# Side chain by side chain: a minibinder against WcaF

The target is the colanic acid biosynthesis acetyltransferase WcaF: MENHTTSKVRLGDFDASIGLDRGASKLKEIGWYFVKMLFFLTSFPFPNSLKKLLLKLFGAQIGCGVVIKPRVNIHMPWKLSIGNDVWIGEEAFLLNFEQLTIGHNVCVSQRAFLCCGNHDYRVPSMPYRNGPITLMDGCWIGAGSFVAPNVTVGTDTIVTAHSVVTKSLESNGVYSGNPIIYIKPRWK

The starting design is a minibinder of 67 residues: SDPERRERAAAQLSRLIHAIFRIGVRRGDLSEDDSEYMLDYLERFNEGSPAQRRQYEAARAWYERVR

Structure prediction before any mutation:
């Protein structure tokens, strides 16, 4: 039965099997769901060694000196690579439908939203329009900032708090706002 | 009672963490430093219970045999 509507949008025609390769068995995804609920999405401060081990068991590549604060939500560990000396702030959301690559010495601040997922609003069924995210060495994603799919944040670049990053950013910059704009170099 | 349920839940969580630790060691996913840190955590997590202390000692003895 068709909806009696003047809208052109047809979410019922969305096909979740197109434009997303989940990259894991259903059993692995169910296992991660429960492990995430118990050890990550809690305020209890489980040690970083335990969190790192759990991520590696579910396919993540994680370097040394990684700090993962409480209530960090990581969607698909098997599509995650994190280098050395990285800080992931409280309540950060790593929605990595596609590969999320975080280099060395990166700071991802509280409530940052690294979003590899999108939909194509130009098609009535709103199909997936996902893409990877790369955070190059030394960059800092400010608190509450959003990073869109297919974005690379360049080496040593700072994204100030509450920014909306919808395009790749050059290295060594300070960027701010929505729309995101270049402000000044980070290092002289 | 509530105390007994809390004690059983803590014991179950301790066994789960120990199982995760064994898997990590067998897979080579833990450095020696990480392994020692997790054993220290297990010791502190089980502090004050003779049964849970025995769990920690079993975990350490196992680790020494297989590392």
């Amino acid at each position: 039965m068709e909806n009696h509507t003047t809208s052109k949008v047809r979410l019922g025609d969305f096909d979740a099997s197109i434009g997303l390769d989940r990259g894991a068995s259903k059993l692995k995804e169910i296992g991660w769901y429960f492990v995430k609920m118990l050890f990550f999405l809690t305020s209890f401060p489980f040690p970083n060694s335990l969190k790192k081990l759990l991520l590696k068991l579910f396919g993540a590549q994680i370097g040394c000196g990684v700090v993962i604060k409480p209530r960090v939500n990581i969607h698909m560990p098997w599509k995650l690579s994190i280098g050395n000396d990285v800080w992931i702030g409280e309540e950060a959301f790593l929605l990595n439908f596609e590969q999320l690559t975080i280099g060395h010495n990166v700071c991802v601040s509280q409530r940052a939203f690294l979003c590899c997922g999108n939909h194509d609003y130009r098609v009535p069924s709103m199909p997936y329009r996902n893409g990877p995210i790369t955070l190059m060495d030394g960059c800092w994603i400010g608190a509450g900032s959003f990073v869109a799919p297919n974005v690379t944040v360049g080496t040593d670049t700072i994204v100030t708090a509450h920014s909306v990053v919808t395009k790749s950013l050059e290295s060594n910059g300070v960027y701010s706002g929505n729309p995101i704009i270049y402000i000044k170099p980070r290092w002289k | 009672s509530d105390p007994e349920r809390r004690e059983r839940a803590a014991a179950q969580l301790s066994r789960l963490i120990h199982a995760i630790f064994r898997i990590g060691v067998r897979r080579g996913d833990l450095s020696e430093d990480d392994s020692e840190y997790m054993l220290d955590y297990l010791e502190r997590f089980n502090e004050g219970s003779p049964a849970q202390r025995r769990q920690y000692e079993a975990a350490r003895a196992w680790y020494e045999r297989v590392r």

The site on WcaF is mostly hydrophobic. Phe39, Leu50, Leu53, Leu54 and Leu57 lie on helices, beside a loop carrying Phe44, Phe46 and Pro47, while Ser49, Lys52 and Lys56 offer polar groups. The binder meets this surface with its first two helices and the loop between them.

All structures and binding changes here come from a computational model, and none is measured. Each design makes one swap in the template, meaning the best binder so far, and is compared with it.

## The binder's loop and second helix

The first design, L30T, changes a leucine in the binder's loop that rests against the target's Leu53. Predicted binding is weaker. The model cannot place this variant on WcaF with confidence, so its contacts are unknown. Threonine is shorter and more polar than leucine, and probably covers Leu53 less well.

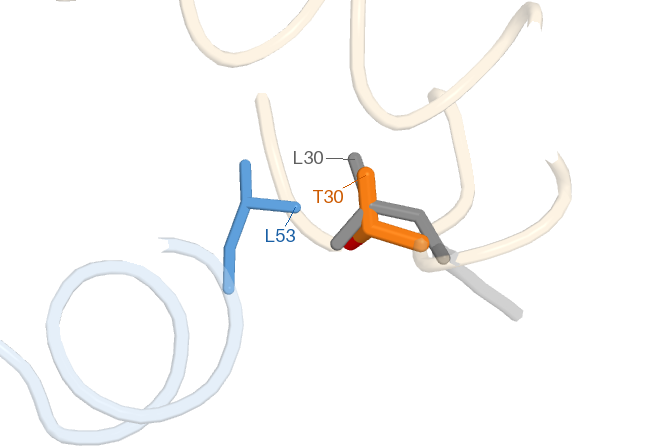
L30T beside the target's Leu53, with the old side chain in gray, the new one in orange and the target in blue. The close-ups each come from a single predicted structure, whose polar contacts are dashed; the text goes by what most predictions agree on, which may be fewer bonds.

On the second helix, Y41F removes the hydroxyl from a tyrosine that touches the target's Pro47. This swap is predicted to stabilize the complex greatly, and the design becomes the template. Phe41 keeps the proline contact and also meets the target's Phe44 and Phe46. Burying a hydroxyl without a hydrogen-bond partner is costly, so the plain ring may settle more easily among these nonpolar side chains.

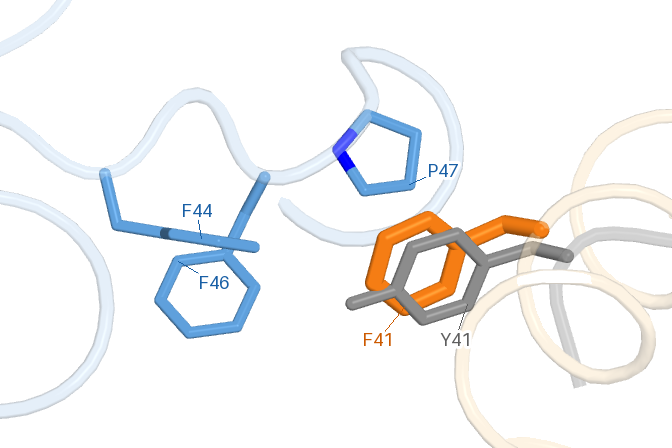
Y41F with the target's Phe44, Phe46 and Pro47.

F41M trades that new ring, with its contacts to Phe44, Phe46 and Pro47, for a flexible hydrophobic chain. The result is much weaker predicted binding, and Phe41 stays. No reliable bound arrangement emerges for the variant. Hydrophobicity alone seems insufficient here, perhaps because the target's rings pair best with a flat, rigid face.

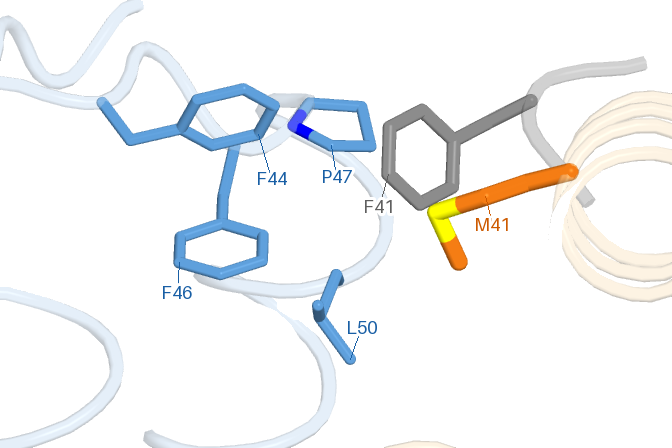
F41M among the target's Phe44, Phe46, Pro47 and Leu50.

Back in the binder's loop, D29L replaces an aspartate that lies against the target's Lys56 and hydrogen-bonds to it through the backbone. Predicted binding is stronger, so Leu29 joins Phe41 in the template. The leucine retains both the backbone bond and the packing against Lys56, and it reaches the target's Leu53 and Leu57 as well. The likely gain is extra hydrophobic coverage, obtained without giving up a hydrogen bond that never needed the aspartate's side chain.

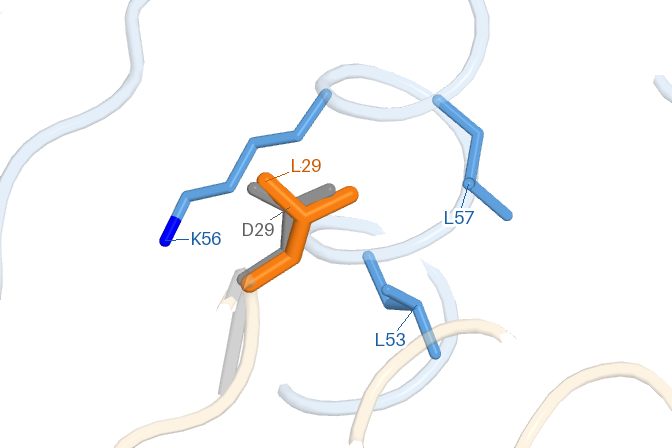
D29L next to the target's Leu53, Lys56 and Leu57.

D34E lengthens an acidic side chain on the second helix by one methylene group. In the template, Asp34 touches and hydrogen-bonds to the target's Ser49 and forms a salt bridge with Lys52. The swap is predicted to destabilize the complex severely, and it leaves the binder's placement uncertain. Since the charge is unchanged, geometry is the likely cause: a longer chain may carry the carboxylate past the spot where it suits these partners.

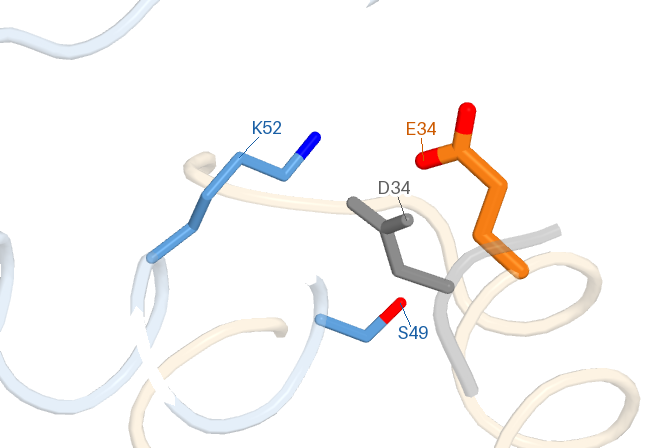
D34E laid onto the template's pose, near the target's Ser49 and Lys52.

With F41I, a branched aliphatic residue takes the place of the binder ring that meets the target's Phe44, Phe46 and Pro47. Predicted binding is far weaker. As with methionine, the model finds no trustworthy way to seat the binder. Isoleucine carries its bulk near the backbone and presumably cannot reproduce the reach or flat surface of phenylalanine.

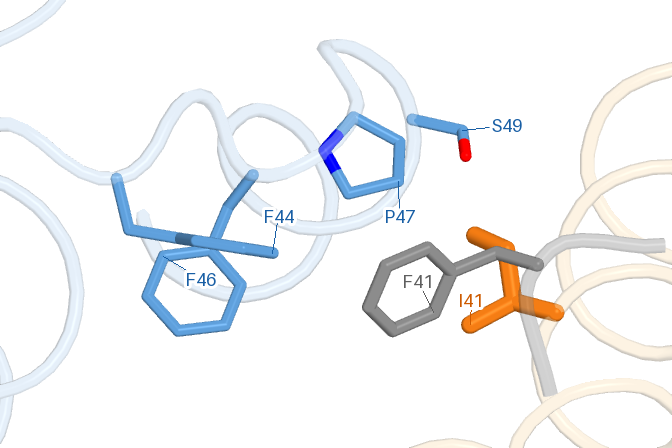
F41I with the target's Phe44, Phe46, Pro47 and Ser49.

## Helix positions around the target's Phe39 and Ser49

On the binder's first helix, Ile17 sits against the target's Phe39 and Leu50. I17T keeps its branching but makes it smaller and polar. This is predicted to destabilize the complex strongly. Thr17 still touches Leu50 but no longer reaches Phe39. The lost packing, together with a hydroxyl in oily surroundings, plausibly accounts for the drop.

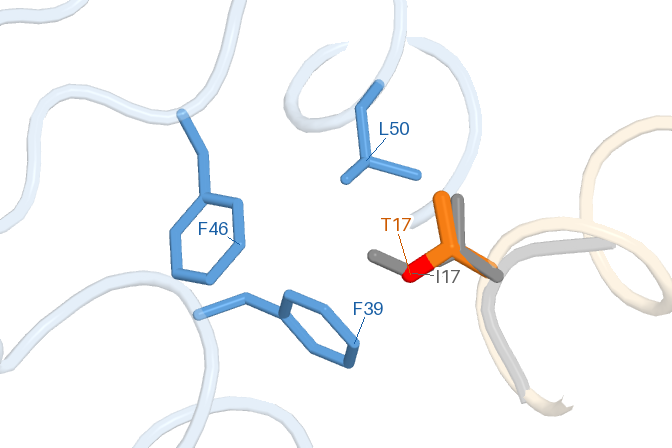
I17T facing the target's Phe39, Phe46 and Leu50.

Y37E puts glutamate on the second helix, where the template's tyrosine only grazes the target's Ser49. The swap is predicted to stabilize the complex and is carried forward alongside Leu29 and Phe41. Glu37 lies against the target's Pro47 and Ser49, and hydrogen-bonds to both the side chain and the backbone of the serine. The benefit probably comes from replacing a bulky, loosely engaged ring with a polar group positioned to bond with Ser49.

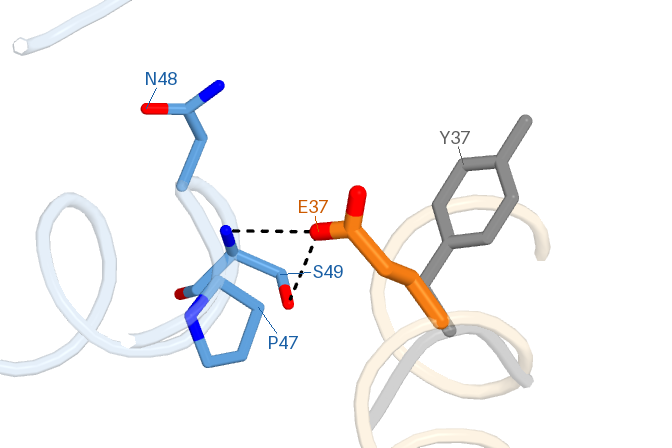
Y37E beside the target's Pro47, Asn48 and Ser49.

Nearby, S35A takes the hydroxyl off a binder serine that has no persistent contact with WcaF. Predicted binding is essentially unchanged, and the template keeps its serine. Ala35 does not engage the target either. Alanine generally favors helices, but any such advantage fails to show in this comparison.

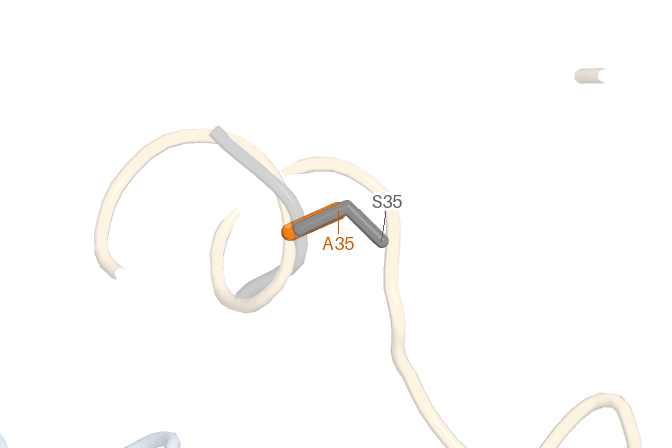
S35A on the binder, with no target residue close enough to be drawn.

I17M offers the target's Phe39 and Leu50 a longer, unbranched partner in place of the binder's isoleucine. The complex is predicted to be about as stable as before, so Ile17 remains. Methionine keeps these contacts and adds the target's Phe46, though the cost of ordering a flexible chain may cancel the gain. Set beside threonine, it suggests that position 17 needs sufficient nonpolar bulk more than one exact shape.

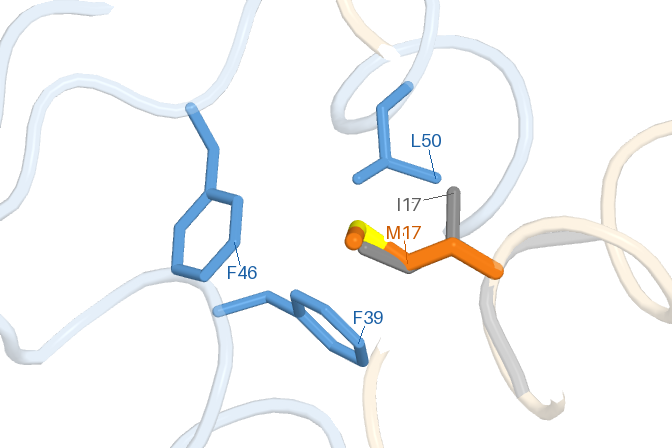
I17M with the target's Phe39, Phe46 and Leu50.

## The first helix beside the target's Leu53 and Leu57

R27N shortens and neutralizes a binder arginine that leans on the target's Leu57. Predicted binding hardly moves, and the swap is not adopted. Asn27 makes no lasting contact with the target, which implies that the arginine's packing contributes little.

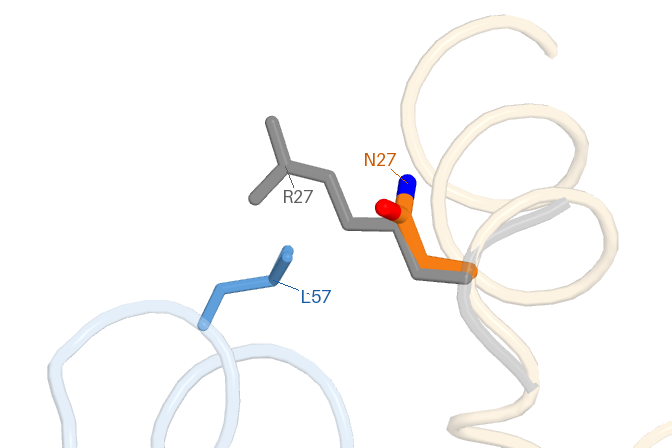
R27N near the target's Leu57.

The next design, F21Y, adds a hydroxyl to a binder phenylalanine that only brushes the target's Leu53. Predicted binding becomes much weaker. Tyr21 makes the same glancing contact, so the interface contacts do not explain the result. One possibility is that the ring helps pack the binder's own helices, in a space that accepts a hydroxyl poorly.

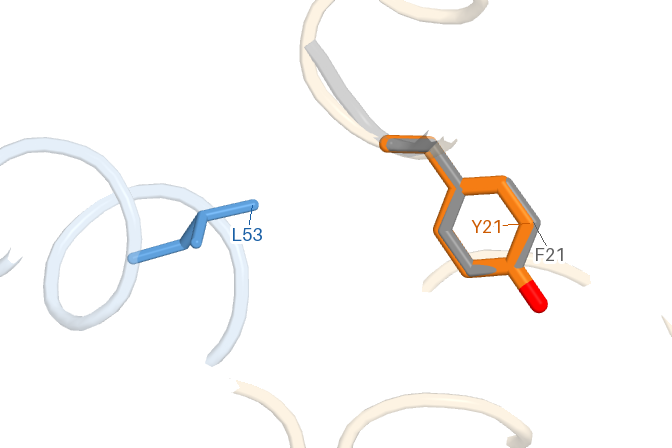
F21Y and the target's Leu53.

R27K exchanges the binder arginine resting on the target's Leu57 for another long, positively charged residue. There is no appreciable change in predicted binding, and Arg27 stays. Lysine preserves the Leu57 contact. Because asparagine loses that contact and fares similarly, neither the packing nor the charge appears important at this position.

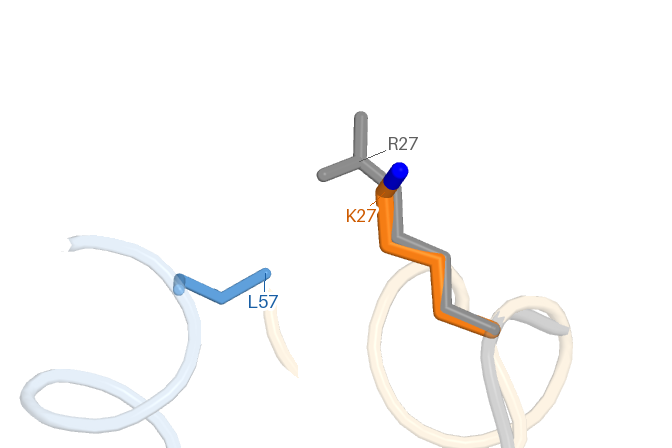
R27K alongside the target's Leu57.

## The polar contact with the target's Ser49

E37D shortens the binder glutamate that touches the target's Pro47 and bonds to the side chain and backbone of Ser49. Predicted binding holds roughly level, leaving the template as it is. Asp37 gives up the proline contact and the backbone bond, but still touches Ser49 and hydrogen-bonds to its side chain. That remaining interaction may be all the position needs.

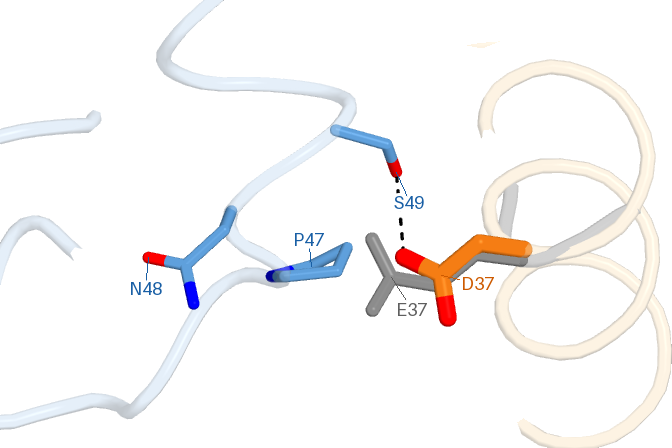
E37D with the target's Pro47, Asn48 and Ser49.

E37S removes both length and charge from the same glutamate, the partner of the target's Pro47 and Ser49. Again the predicted stability of the complex is about the same, and Glu37 is retained. Ser37 keeps only a hydrogen bond to Ser49. Glutamate, aspartate and serine all make this bond, whereas the tyrosine does not, so it seems to matter more than negative charge. Simply being rid of the large ring could also help.

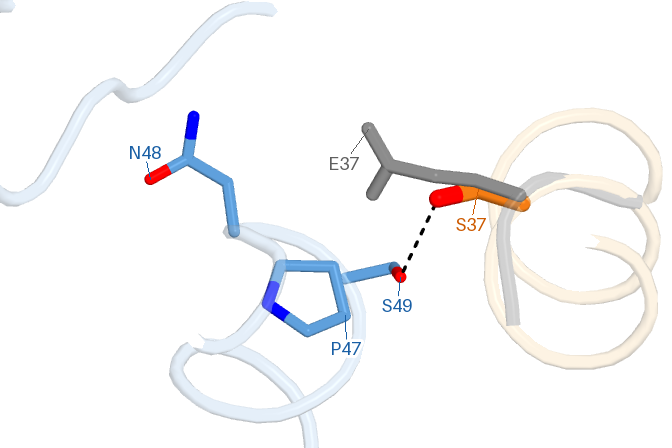
E37S beside the target's Pro47, Asn48 and Ser49.

## Around the target's Lys52 and Leu53

In the binder's loop, L30W puts the largest aromatic side chain where leucine meets the target's Leu53. The swap is predicted to destabilize the complex substantially. The variant has no dependable bound structure, but crowding is a reasonable guess. With the smaller, polar threonine also falling short, position 30 appears to suit a medium-sized hydrophobic residue.

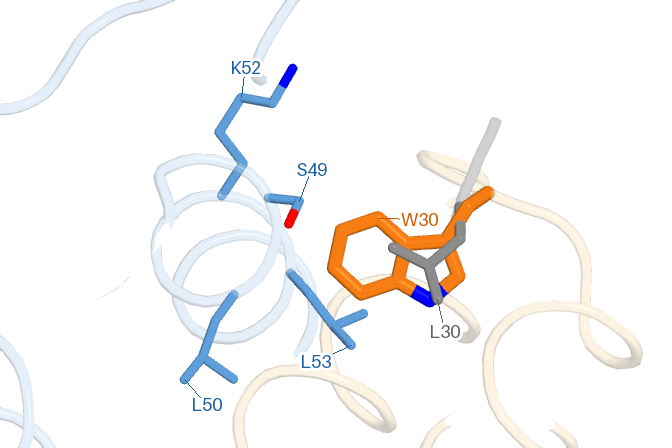
L30W laid onto the template's pose, with the target's Ser49, Leu50, Lys52 and Leu53.

I20V trims one carbon from a first-helix isoleucine that contacts the target's Phe39, Leu53 and Leu54. Predicted binding is comparable to that of the template, which keeps Ile20. Valine loses Phe39 while staying against both leucines. Losing Phe39 accompanies a large penalty in I17T, so the tolerance here may reflect the different position, or the fact that valine remains wholly nonpolar.

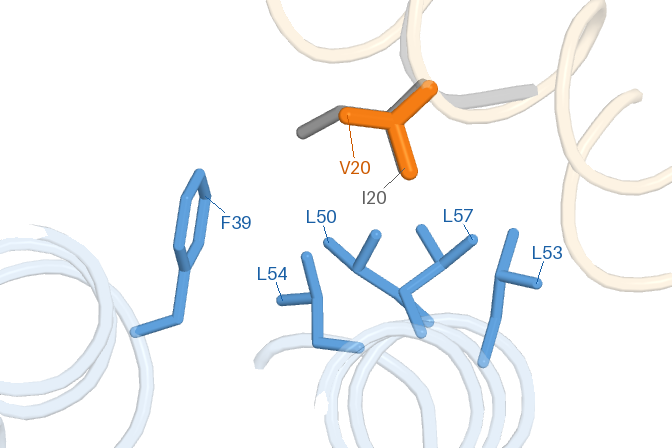
I20V among the target's Phe39, Leu50, Leu53, Leu54 and Leu57.

D34Q places a longer, neutral amide where the binder's aspartate touches the target's Ser49 and pairs with Lys52. This design has weaker predicted binding. Gln34 stays against Ser49, but the salt bridge is gone. Lost charge cannot be the whole story at this position, since glutamate keeps the charge and suffers a large penalty. Aspartate's short reach probably matters too.

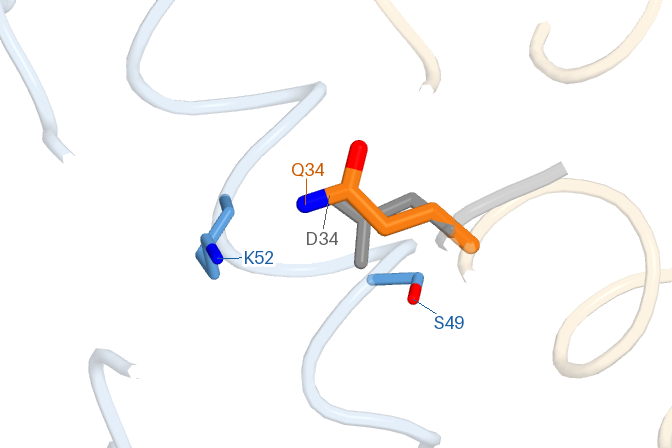
D34Q near the target's Ser49 and Lys52.

## The whole interface

The best design overall carries D29L/Y37E/Y41F: SDPERRERAAAQLSRLIHAIFRIGVRRGLLSEDDSEEMLDFLERFNEGSPAQRRQYEAARAWYERVR

Its predicted binding is much stronger than that of the starting design, and its interface is modelled with confidence.

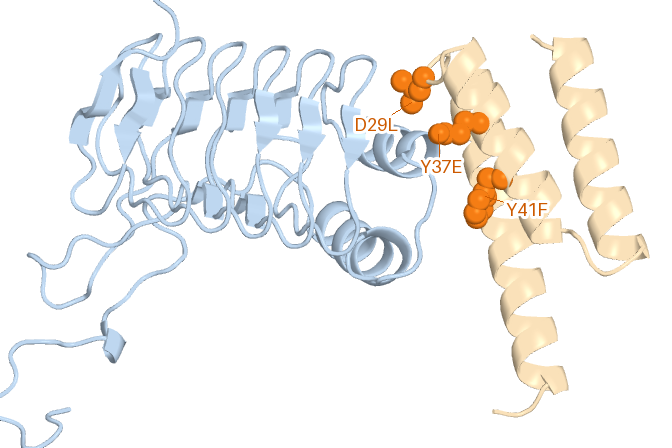
The final complex, with WcaF in pale blue, the binder in pale orange and the side chains changed by D29L/Y37E/Y41F as orange spheres.

The predictions favor a broad hydrophobic face with a few well-placed polar groups. On the binder's first helix, Leu13, Leu16, Ile17 and Ile20 gather around the target's Phe39. Position 17 accepts isoleucine or methionine, and position 20 isoleucine or valine. In the binder's loop, leucines at 29 and 30 cover the target's Leu53, with Leu29 extending to Lys56 and Leu57. The binder's Met38 also lies on Leu50 and Leu53, although it, like Leu13 and Leu16, is never varied.

On the second helix, the model prefers phenylalanine at 41 against the target's Phe44, Phe46 and Pro47, and aspartate at 34 opposite Lys52. Position 37 does best with a hydrogen-bond partner for Ser49, whether glutamate, aspartate or serine. Binder positions 27 and 35 tolerate the swaps tried.

The changes to avoid, by these predictions, are hydroxyl-bearing residues at binder positions 17, 21, 30 and 41, a nonaromatic side chain at 41, a very bulky one at 30, and a longer one at 34.